The target was a bacterial SET domain-containing protein.

Target sequence: MVIAETDSRFEVRPSGVPGAGAGLFARVDLPAGAELEVVGVLVERDSPPDFCSHFADCHKFRVGEKWLLVPLGFGGMVNHSDAPNTTHHVRGDRVFLRTLRPVAAGEELFLCYAPAARTRMGLI

Starting minibinder sequence: SNYKGFPRDLEPLNEELSDIIADMAKKGMSDADAAELGAEQVRILDSGLTAEDAREEFLKLAEEFKKR

The predicted pose of the binder on its target:
């Protein structure tokens, strides 16, 4: 079953990055500072739910010292670039992607992953 | 493990720096420069510096980007 995503400003399509599979794209022009919440489930780090989802480790976001957000929607579909057009940030127990600059309709969204996540993905 | 994000004490700073880049982009910084500065933000926050030292290093770099 696919979880429905309600934010029509975005869509998932095949990534322009060879070997990356799916990627997240802007459906409309986005200004700098536009945000997308990363919808998902909070799990405690190093707990059974975290252990059972290790195949997705490179997609999880740190939330504080104890928690991880396991993405279930668009926010988990953003690929890495050394020239990112988004960053992420955490407010309380919620995670958001935020555009660093204007992003045109049809443009793929990218995040610069921290080195540990990039190593797992084979990016460094 | 290979999780996205930073230690908890850096998340407010990460948001602050992201807002600075977005503001500079709204004020005319090129797409390439915004991307480069965003990548440098990640490098700086992942470098082991304290929050104060990371902010100072980032702000110095952002000032250099303003001269471009």
């Amino acid at each position: 079953m696919v979880i429905a995503e309600t934010d029509s400003r975005f869509e998932v399509r095949p990534s322009g990055v060879p070997g990356a599979g799916a990627g997240l794209f802007a459906r409309v022009d986005l200004p700098a500072g536009a945000e997308l919440e990363v919808v998902g489930v909070l799990v405690e780090r190093d707990s059974p739910p975290d252990f059972c989802s290790h195949f997705a480790d490179c997609h999880k976001f740190r939330v504080g010292e104890k928690w991880l957000l396991v993405p279930l929607g668009f926010g988990g579909m953003v690929n890495h670039s050394d020239a990112p057009n988004t960053t992420h940030h955490v407010r309380g127990d919620r995670v958001f992607l935020r555009t660093l600059r204007p992003v045109a309709a049809g443009e793929e969204l990218f995040l610069c992953y921290a080195p540990a996540a990039r190593t797992r993905m084979g990016l460094i | 493990s290979n999780y996205k994000g930073f230690p908890r004490d850096l998340e407010p700073l990460n948001e602050e720096l992201s807002d600075i880049i977005a503001d500079m982009a709204k004020k005319g910084m090129s797409d390439a420069d915004a991307a480069e500065l965003g990548a440098e933000q990640v490098r700086i926050l992942d470098s082991g510096l304290t929050a104060e030292d990371a902010r100072e290093e980032f702000l110095k770099l952002a000032e250099e980007f303003k001269k471009r």

Every structure and every effect on binding described here was predicted computationally, not measured.

## Variant 1: K4L/R8D

K4L/R8D came out ahead of the starting design in the prediction and became the reference, the design on which further substitutions were made. In the binder's N-terminal loop, L4 kept the lysine's backbone hydrogen bonds to target K60 and R62 and its packing against F61 and Y113, while trading H59 for M121. Leucine plausibly suited those aromatic neighbours better. In helix 1, D8 stayed against target G64 and added a hydrogen bond to its backbone. Either substitution could have helped.

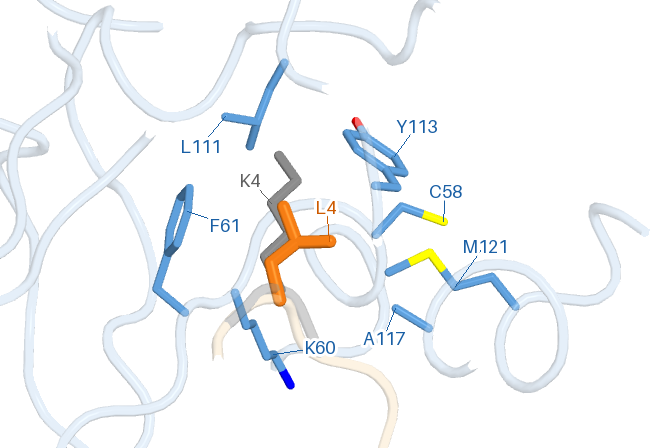
K4L among target K60, F61, Y113 and M121, with the old side chain gray, the new one orange and target residues blue. Here and below, any dashes link polar atoms that lie close in one sampled model; only those that persist from model to model count as bonds in the text.

## Variant 2: Y3W/V42W

Y3W/V42W fell far behind the reference in the prediction. The binder's loop residue Y3 had lain against target R45, K60, R62, L68 and R120, and V42 in helix 2 against target C112 and A114. Tryptophan may have been too bulky at either site, but the variant could not be placed reliably.

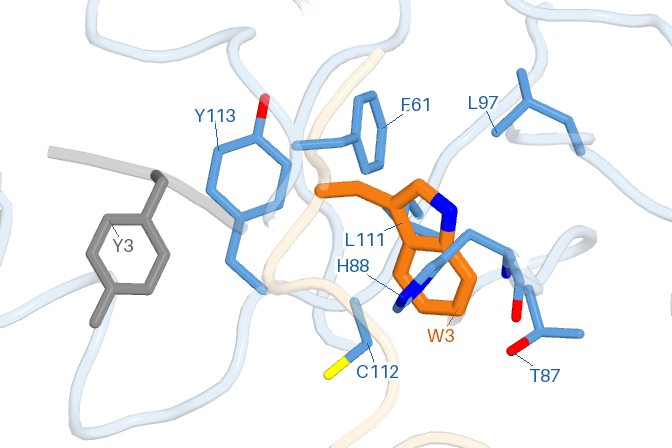
Y3W overlaid on the reference pose, with target F61, H88 and Y113.

## Variant 3: F6A/A35I

The prediction put F6A/A35I far behind, with no dependable binding mode. Alanine removed the loop's aromatic contact with target H88, while isoleucine added branched bulk where helix 2 had met target A83 and P84. Lost packing, crowding or both could have been responsible.

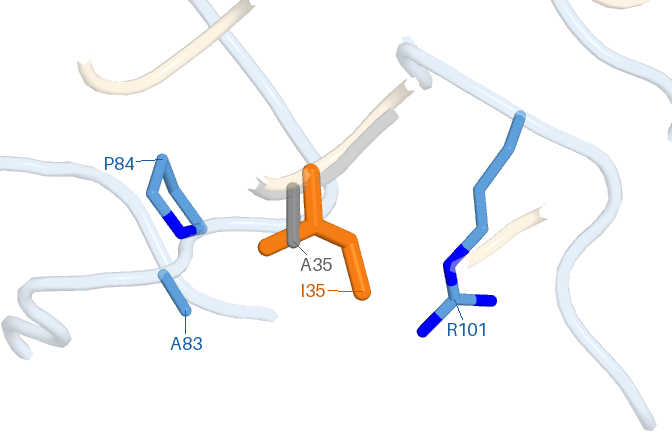
A35I with target A83, P84 and R101.

## Variant 4: D8L/E15V

D8L/E15V also came out far behind in the prediction. Both substitutions removed carboxylates from helix 1: D8 had hydrogen-bonded to target G64, and E15 had formed salt bridges with target R91 and R98. Hydrophobic side chains cannot supply those interactions, although the variant's own contacts remained uncertain.

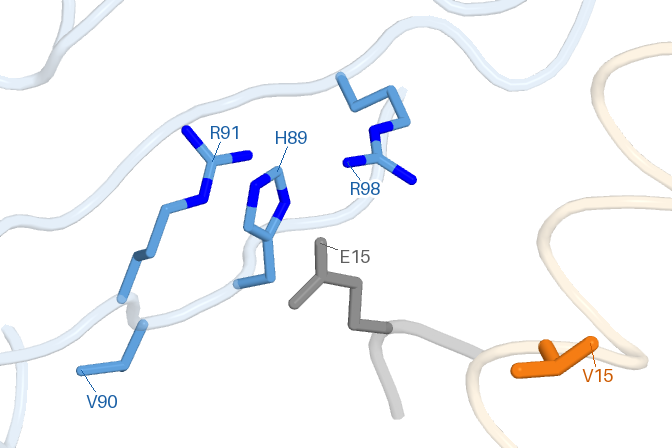
E15V superimposed on the reference pose, with target H89, R91 and R98.

## Variant 5: F6T/A25W

With F6T/A25W, the design came out behind in the prediction. T6 only grazed target H88, where phenylalanine had packed. W25 in helix 1 kept the contact with target R101 and also reached A32 and P102. Binder E11 gained a hydrogen bond to the backbone of target V90, but binder R43 approached the like-charged target R118. Repulsion or the missing ring may have outweighed the gains.

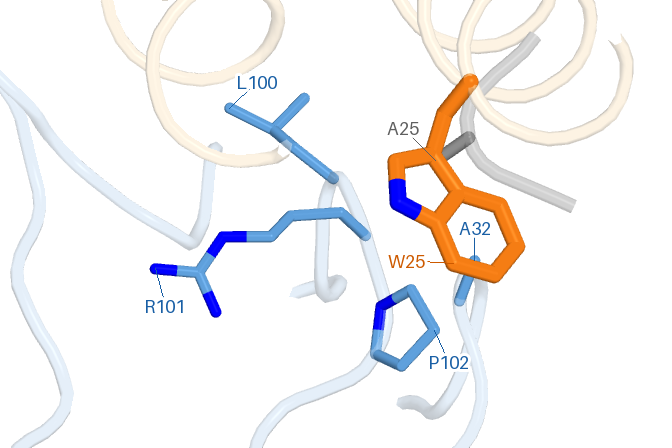
A25W beside target A32, R101 and P102.

## Variant 6: E15D/A25I

E15D/A25I landed far behind in the prediction. The shorter D15 hydrogen-bonded to target H89 but lost the salt bridges to R91 and R98. I25 merely brushed target L100 and R101, and binder I21 and A34 lost their packing on those same residues, suggesting that the helices sat less snugly there.

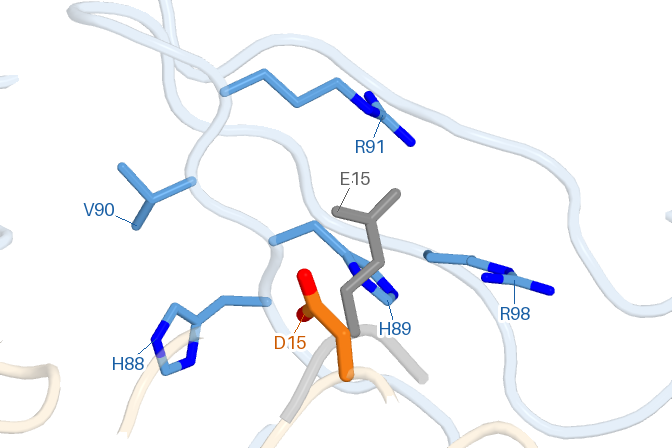
E15D near target H89, R91 and R98.

## Variant 7: A22H/A34W

A22H/A34W trailed far behind in the prediction and gave no trustworthy complex. Binder A22 in helix 1 had touched target A32, and binder A34 in helix 2 had rested on target R101. One or both rigid rings may have been hard to fit.

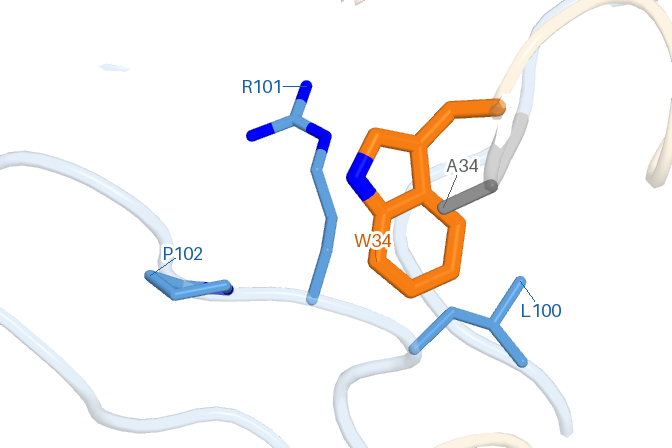
A34W laid onto the reference pose, with target L100, R101 and P102.

## Variant 8: I21E/D31S

For I21E/D31S, the predicted result was far behind the reference. I21E put a charge where helix 1 had covered the hydrophobic target L100, and D31S removed helix 2's salt-bridge partner for target R101. Both looked costly, though there was no reliable pose to inspect.

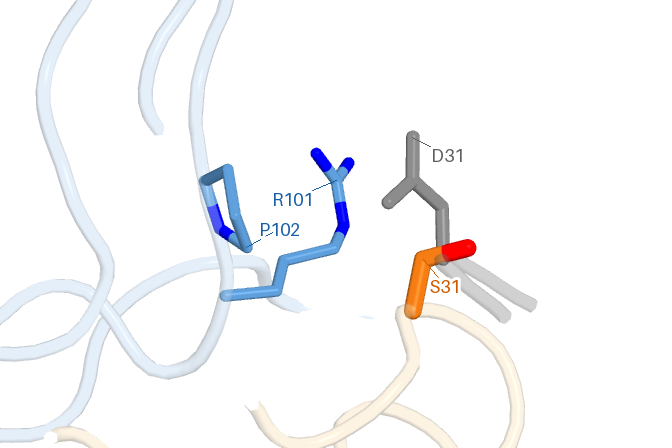
D31S with target R101 and P102.

## Variant 9: S18A/A34Q

S18A/A34Q came out far behind in the prediction, its placement unresolved. S18A deleted the helix 1 hydroxyl that had hydrogen-bonded to target T87, and A34Q put a longer, polar side chain where alanine had met target R101. Their effects could not be separated.

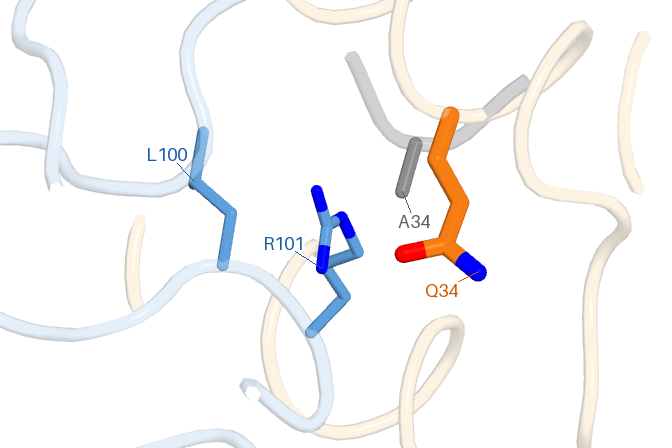
A34Q overlaid on the reference pose, with target L100 and R101.

## Variant 10: A22I/K26A

A22I/K26A came out far ahead in the prediction and became the new reference. Where binder A22 had touched only target A32, I22 spread across A32, G33, R98 and L100. Binder A26 gave up the lysine's contact with target A32, and binder E15 lost its salt bridge to target R98. Fuller hydrophobic packing by I22 seemed the likeliest explanation, but neither substitution was tested alone.

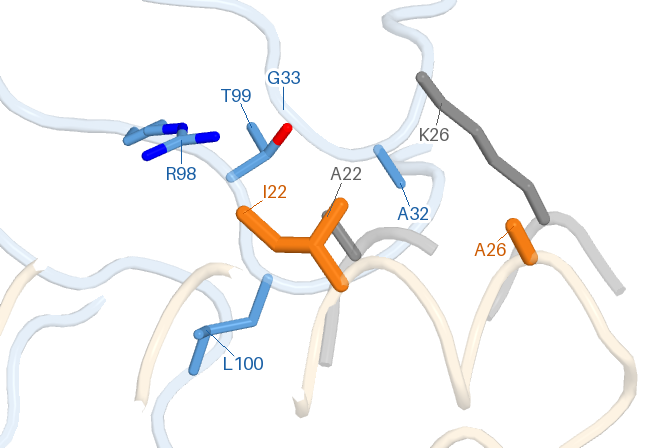
A22I/K26A beside target A32, G33, R98 and L100.

## Variant 11: N14E/D46L

The prediction left N14E/D46L far behind the new reference, without a credible docked structure. N14 in helix 1 had hydrogen-bonded to the backbone of target H88, and glutamate lacks the amide donor that this may have required. D46L replaced the helix 2 acid resting on target A114 and P115.

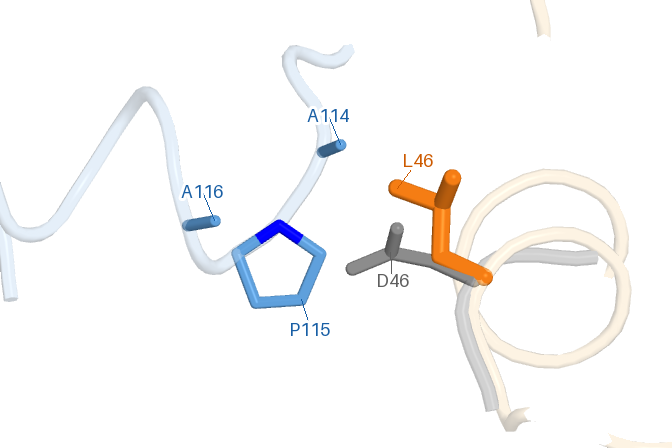
D46L superimposed on the reference pose, with target A114, P115 and A116.

## Variant 12: Y3W/V42Y

Y3W/V42Y ended far behind in the prediction, with no settled binding mode. Binder Y3 had hydrogen-bonded to target D50 in this reference, and tryptophan lacks its hydroxyl. V42Y brought a large ring to the site facing target C112 and A114. As in variant 2, both positions grew, so neither could be singled out.

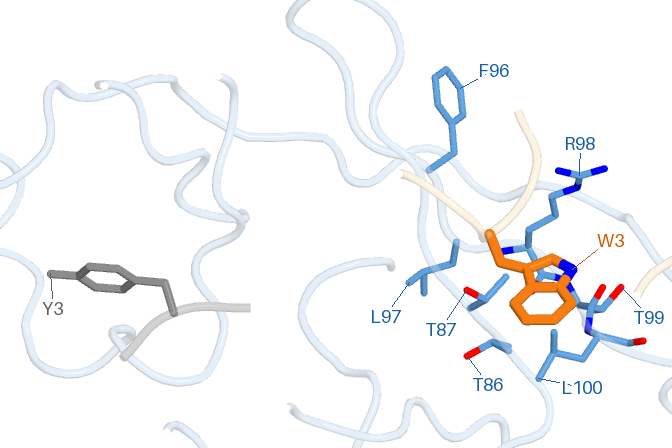
Y3W laid onto the reference pose, with target T87, F96, R98 and L100.

## Variant 13: D8H/E11L

D8H/E11L dropped far behind in the prediction. Binder D8 had sat against target G64, while binder E11 had hydrogen-bonded to target H88 and packed against V90. Acidic side chains may have suited this end of helix 1, but the modelled complex was too uncertain to show why.

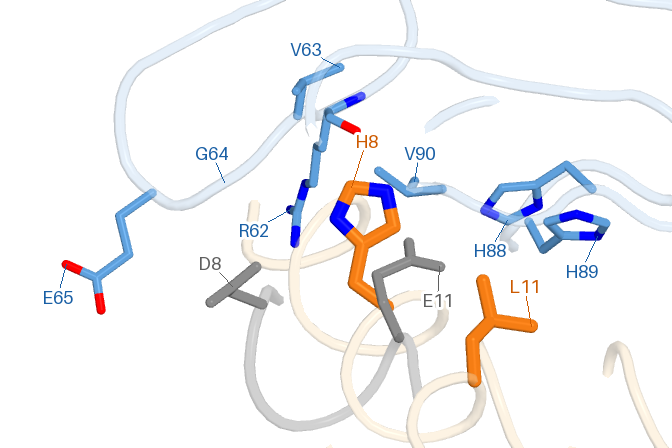
D8H/E11L overlaid on the reference pose, with target G64, H88 and V90.

## Variant 14: N2Y/I22R

N2Y/I22R came out far behind in the prediction. In the loop, Y2 packed against target D57 and R120, replacing a backbone hydrogen bond to R120. Binder R22 kept target A32 and G33 but lost R98 and L100, perhaps because a positive charge fitted poorly beside R98. Binder E15 regained its salt bridge to that arginine without rescuing the design.

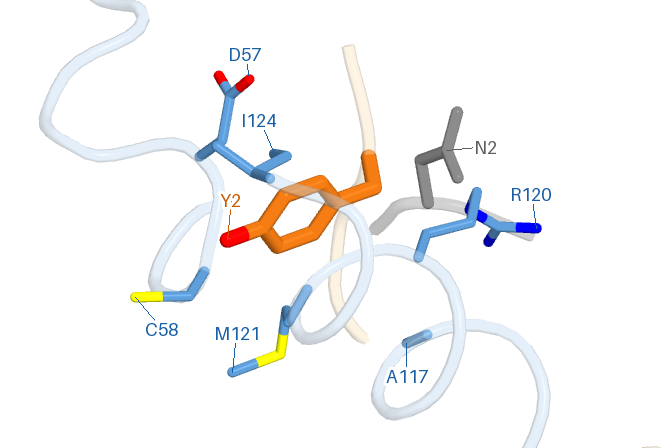
N2Y near target D57, R120 and M121.

## Variant 15: N2V/F6D

In the prediction, N2V/F6D finished behind the reference. V2 likewise exchanged the hydrogen bond for packing on target D57 and R120. D6 made a backbone hydrogen bond to target R62 but lost the ring's contact with H88. Binder S1 replaced Y3 as the partner of target D50, and binder E11's hydrogen bond moved from target H88 to V90, suggesting a less favorable local arrangement.

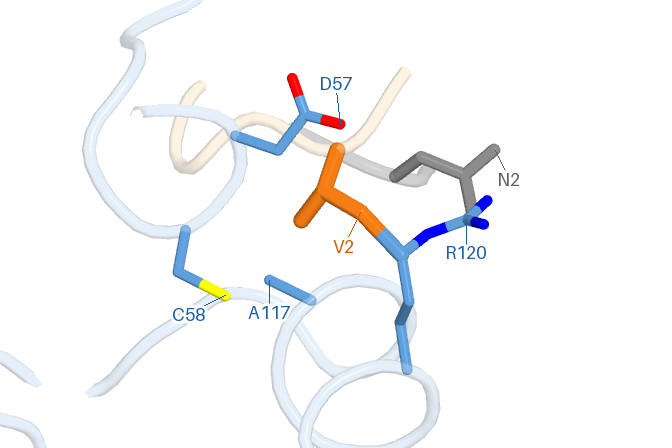
N2V beside target D57, A117 and R120.

## Variant 16: N2E/G5Y

N2E/G5Y fell behind in the prediction. E2 lay against target R120 and M121, and Y5 against target R62, which the loop's glycine had scarcely reached. The hydrogen bonds from binder positions 2 and 11 to target R120 and H88 disappeared. Those losses, or the loss of glycine's backbone freedom, may have outweighed the added packing.

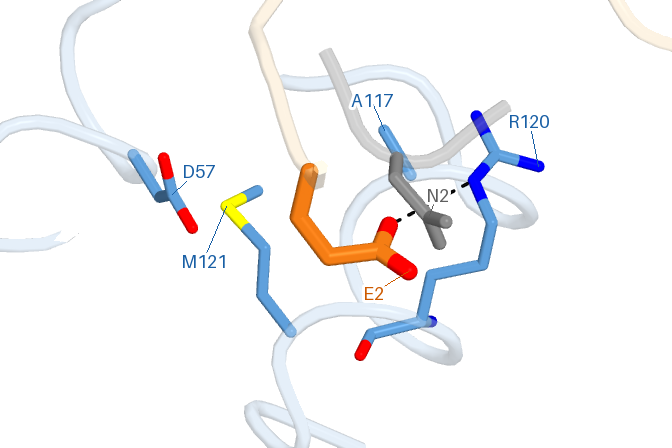
N2E with target D57, R120 and M121.

## Variant 17: N2H/I22S

The prediction placed N2H/I22S behind the reference. H2 touched target R120 without the backbone hydrogen bond, and the small, polar S22 only skimmed the target patch around A32 and L100. Binder Y3 also switched its hydrogen bond from target D50 to R45. The result fitted a role for hydrophobic bulk at position 22, though the loop had changed too.

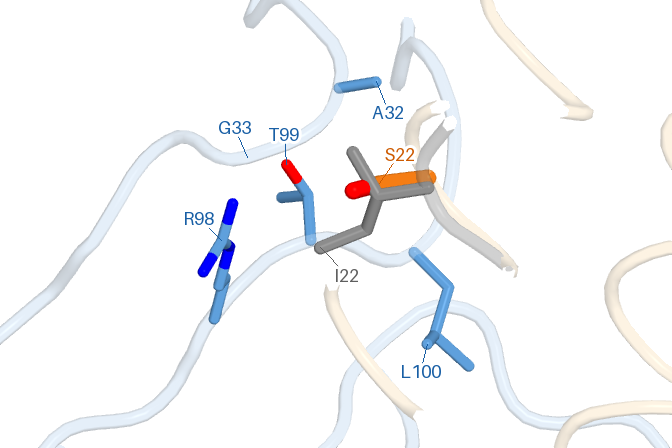
I22S facing target A32, G33, R98 and L100.

## Variant 18: A35L/A39S

A35L/A39S came out far behind in the prediction. In helix 2, L35 kept target A83 but traded P84 for N85 and R101. S39 hydrogen-bonded to the backbone of target D82, which alanine had hardly touched. Meanwhile, binder D31 lost its salt bridge to target R101, possibly because leucine crowded the arginine.

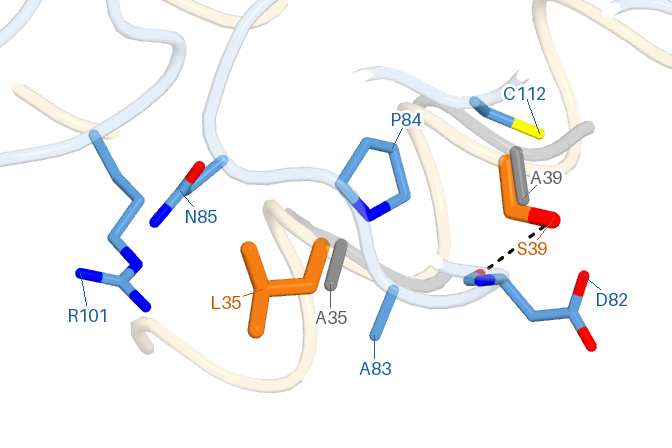
A35L/A39S among target D82, A83, P84, N85 and R101.

## The overall result

Variant 10, carrying K4L/R8D/A22I/K26A, was the best design and came out far ahead of the start in the prediction, with a confidently modelled interface.

Final sequence: SNYLGFPDDLEPLNEELSDIIIDMAAKGMSDADAAELGAEQVRILDSGLTAEDAREEFLKLAEEFKKR

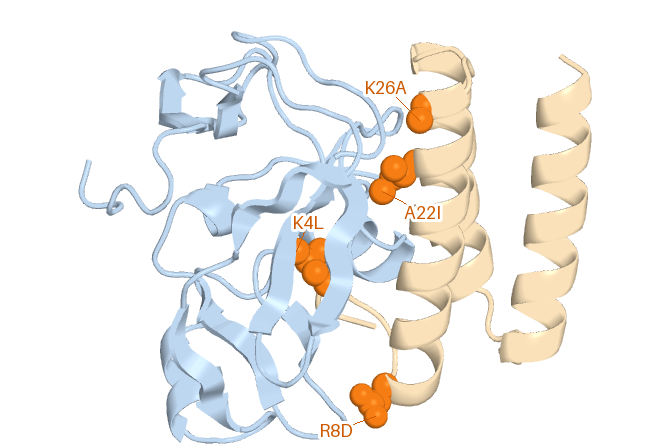
The whole final complex, with the target pale blue, the binder pale orange and side chains that differ from the start as orange spheres.

## What the predictions favored

Because substitutions came in pairs, preferences at single positions remained inferences. In the binder's loop, the predictions favored N2 and Y3 hydrogen-bonding to target R120 and D50, a leucine at position 4 against target F61 and Y113 with its backbone paired to K60 and R62, and an aromatic F6 on target H88.

Along helix 1, they favored acids at positions 8, 11 and 15, hydrogen bonds from N14 and S18 to target H88 and T87, and aliphatic I21 and I22 around target L100. Binder D19, never varied, formed a salt bridge with target R98. In helix 2, they favored D31 paired with target R101, small residues at positions 34 and 35, and a compact V42 against target C112 and A114.

The changes to avoid were enlarging those helix 2 residues, putting charge at positions 21 or 22, and stripping polar contacts from helix 1 or the ring from position 6.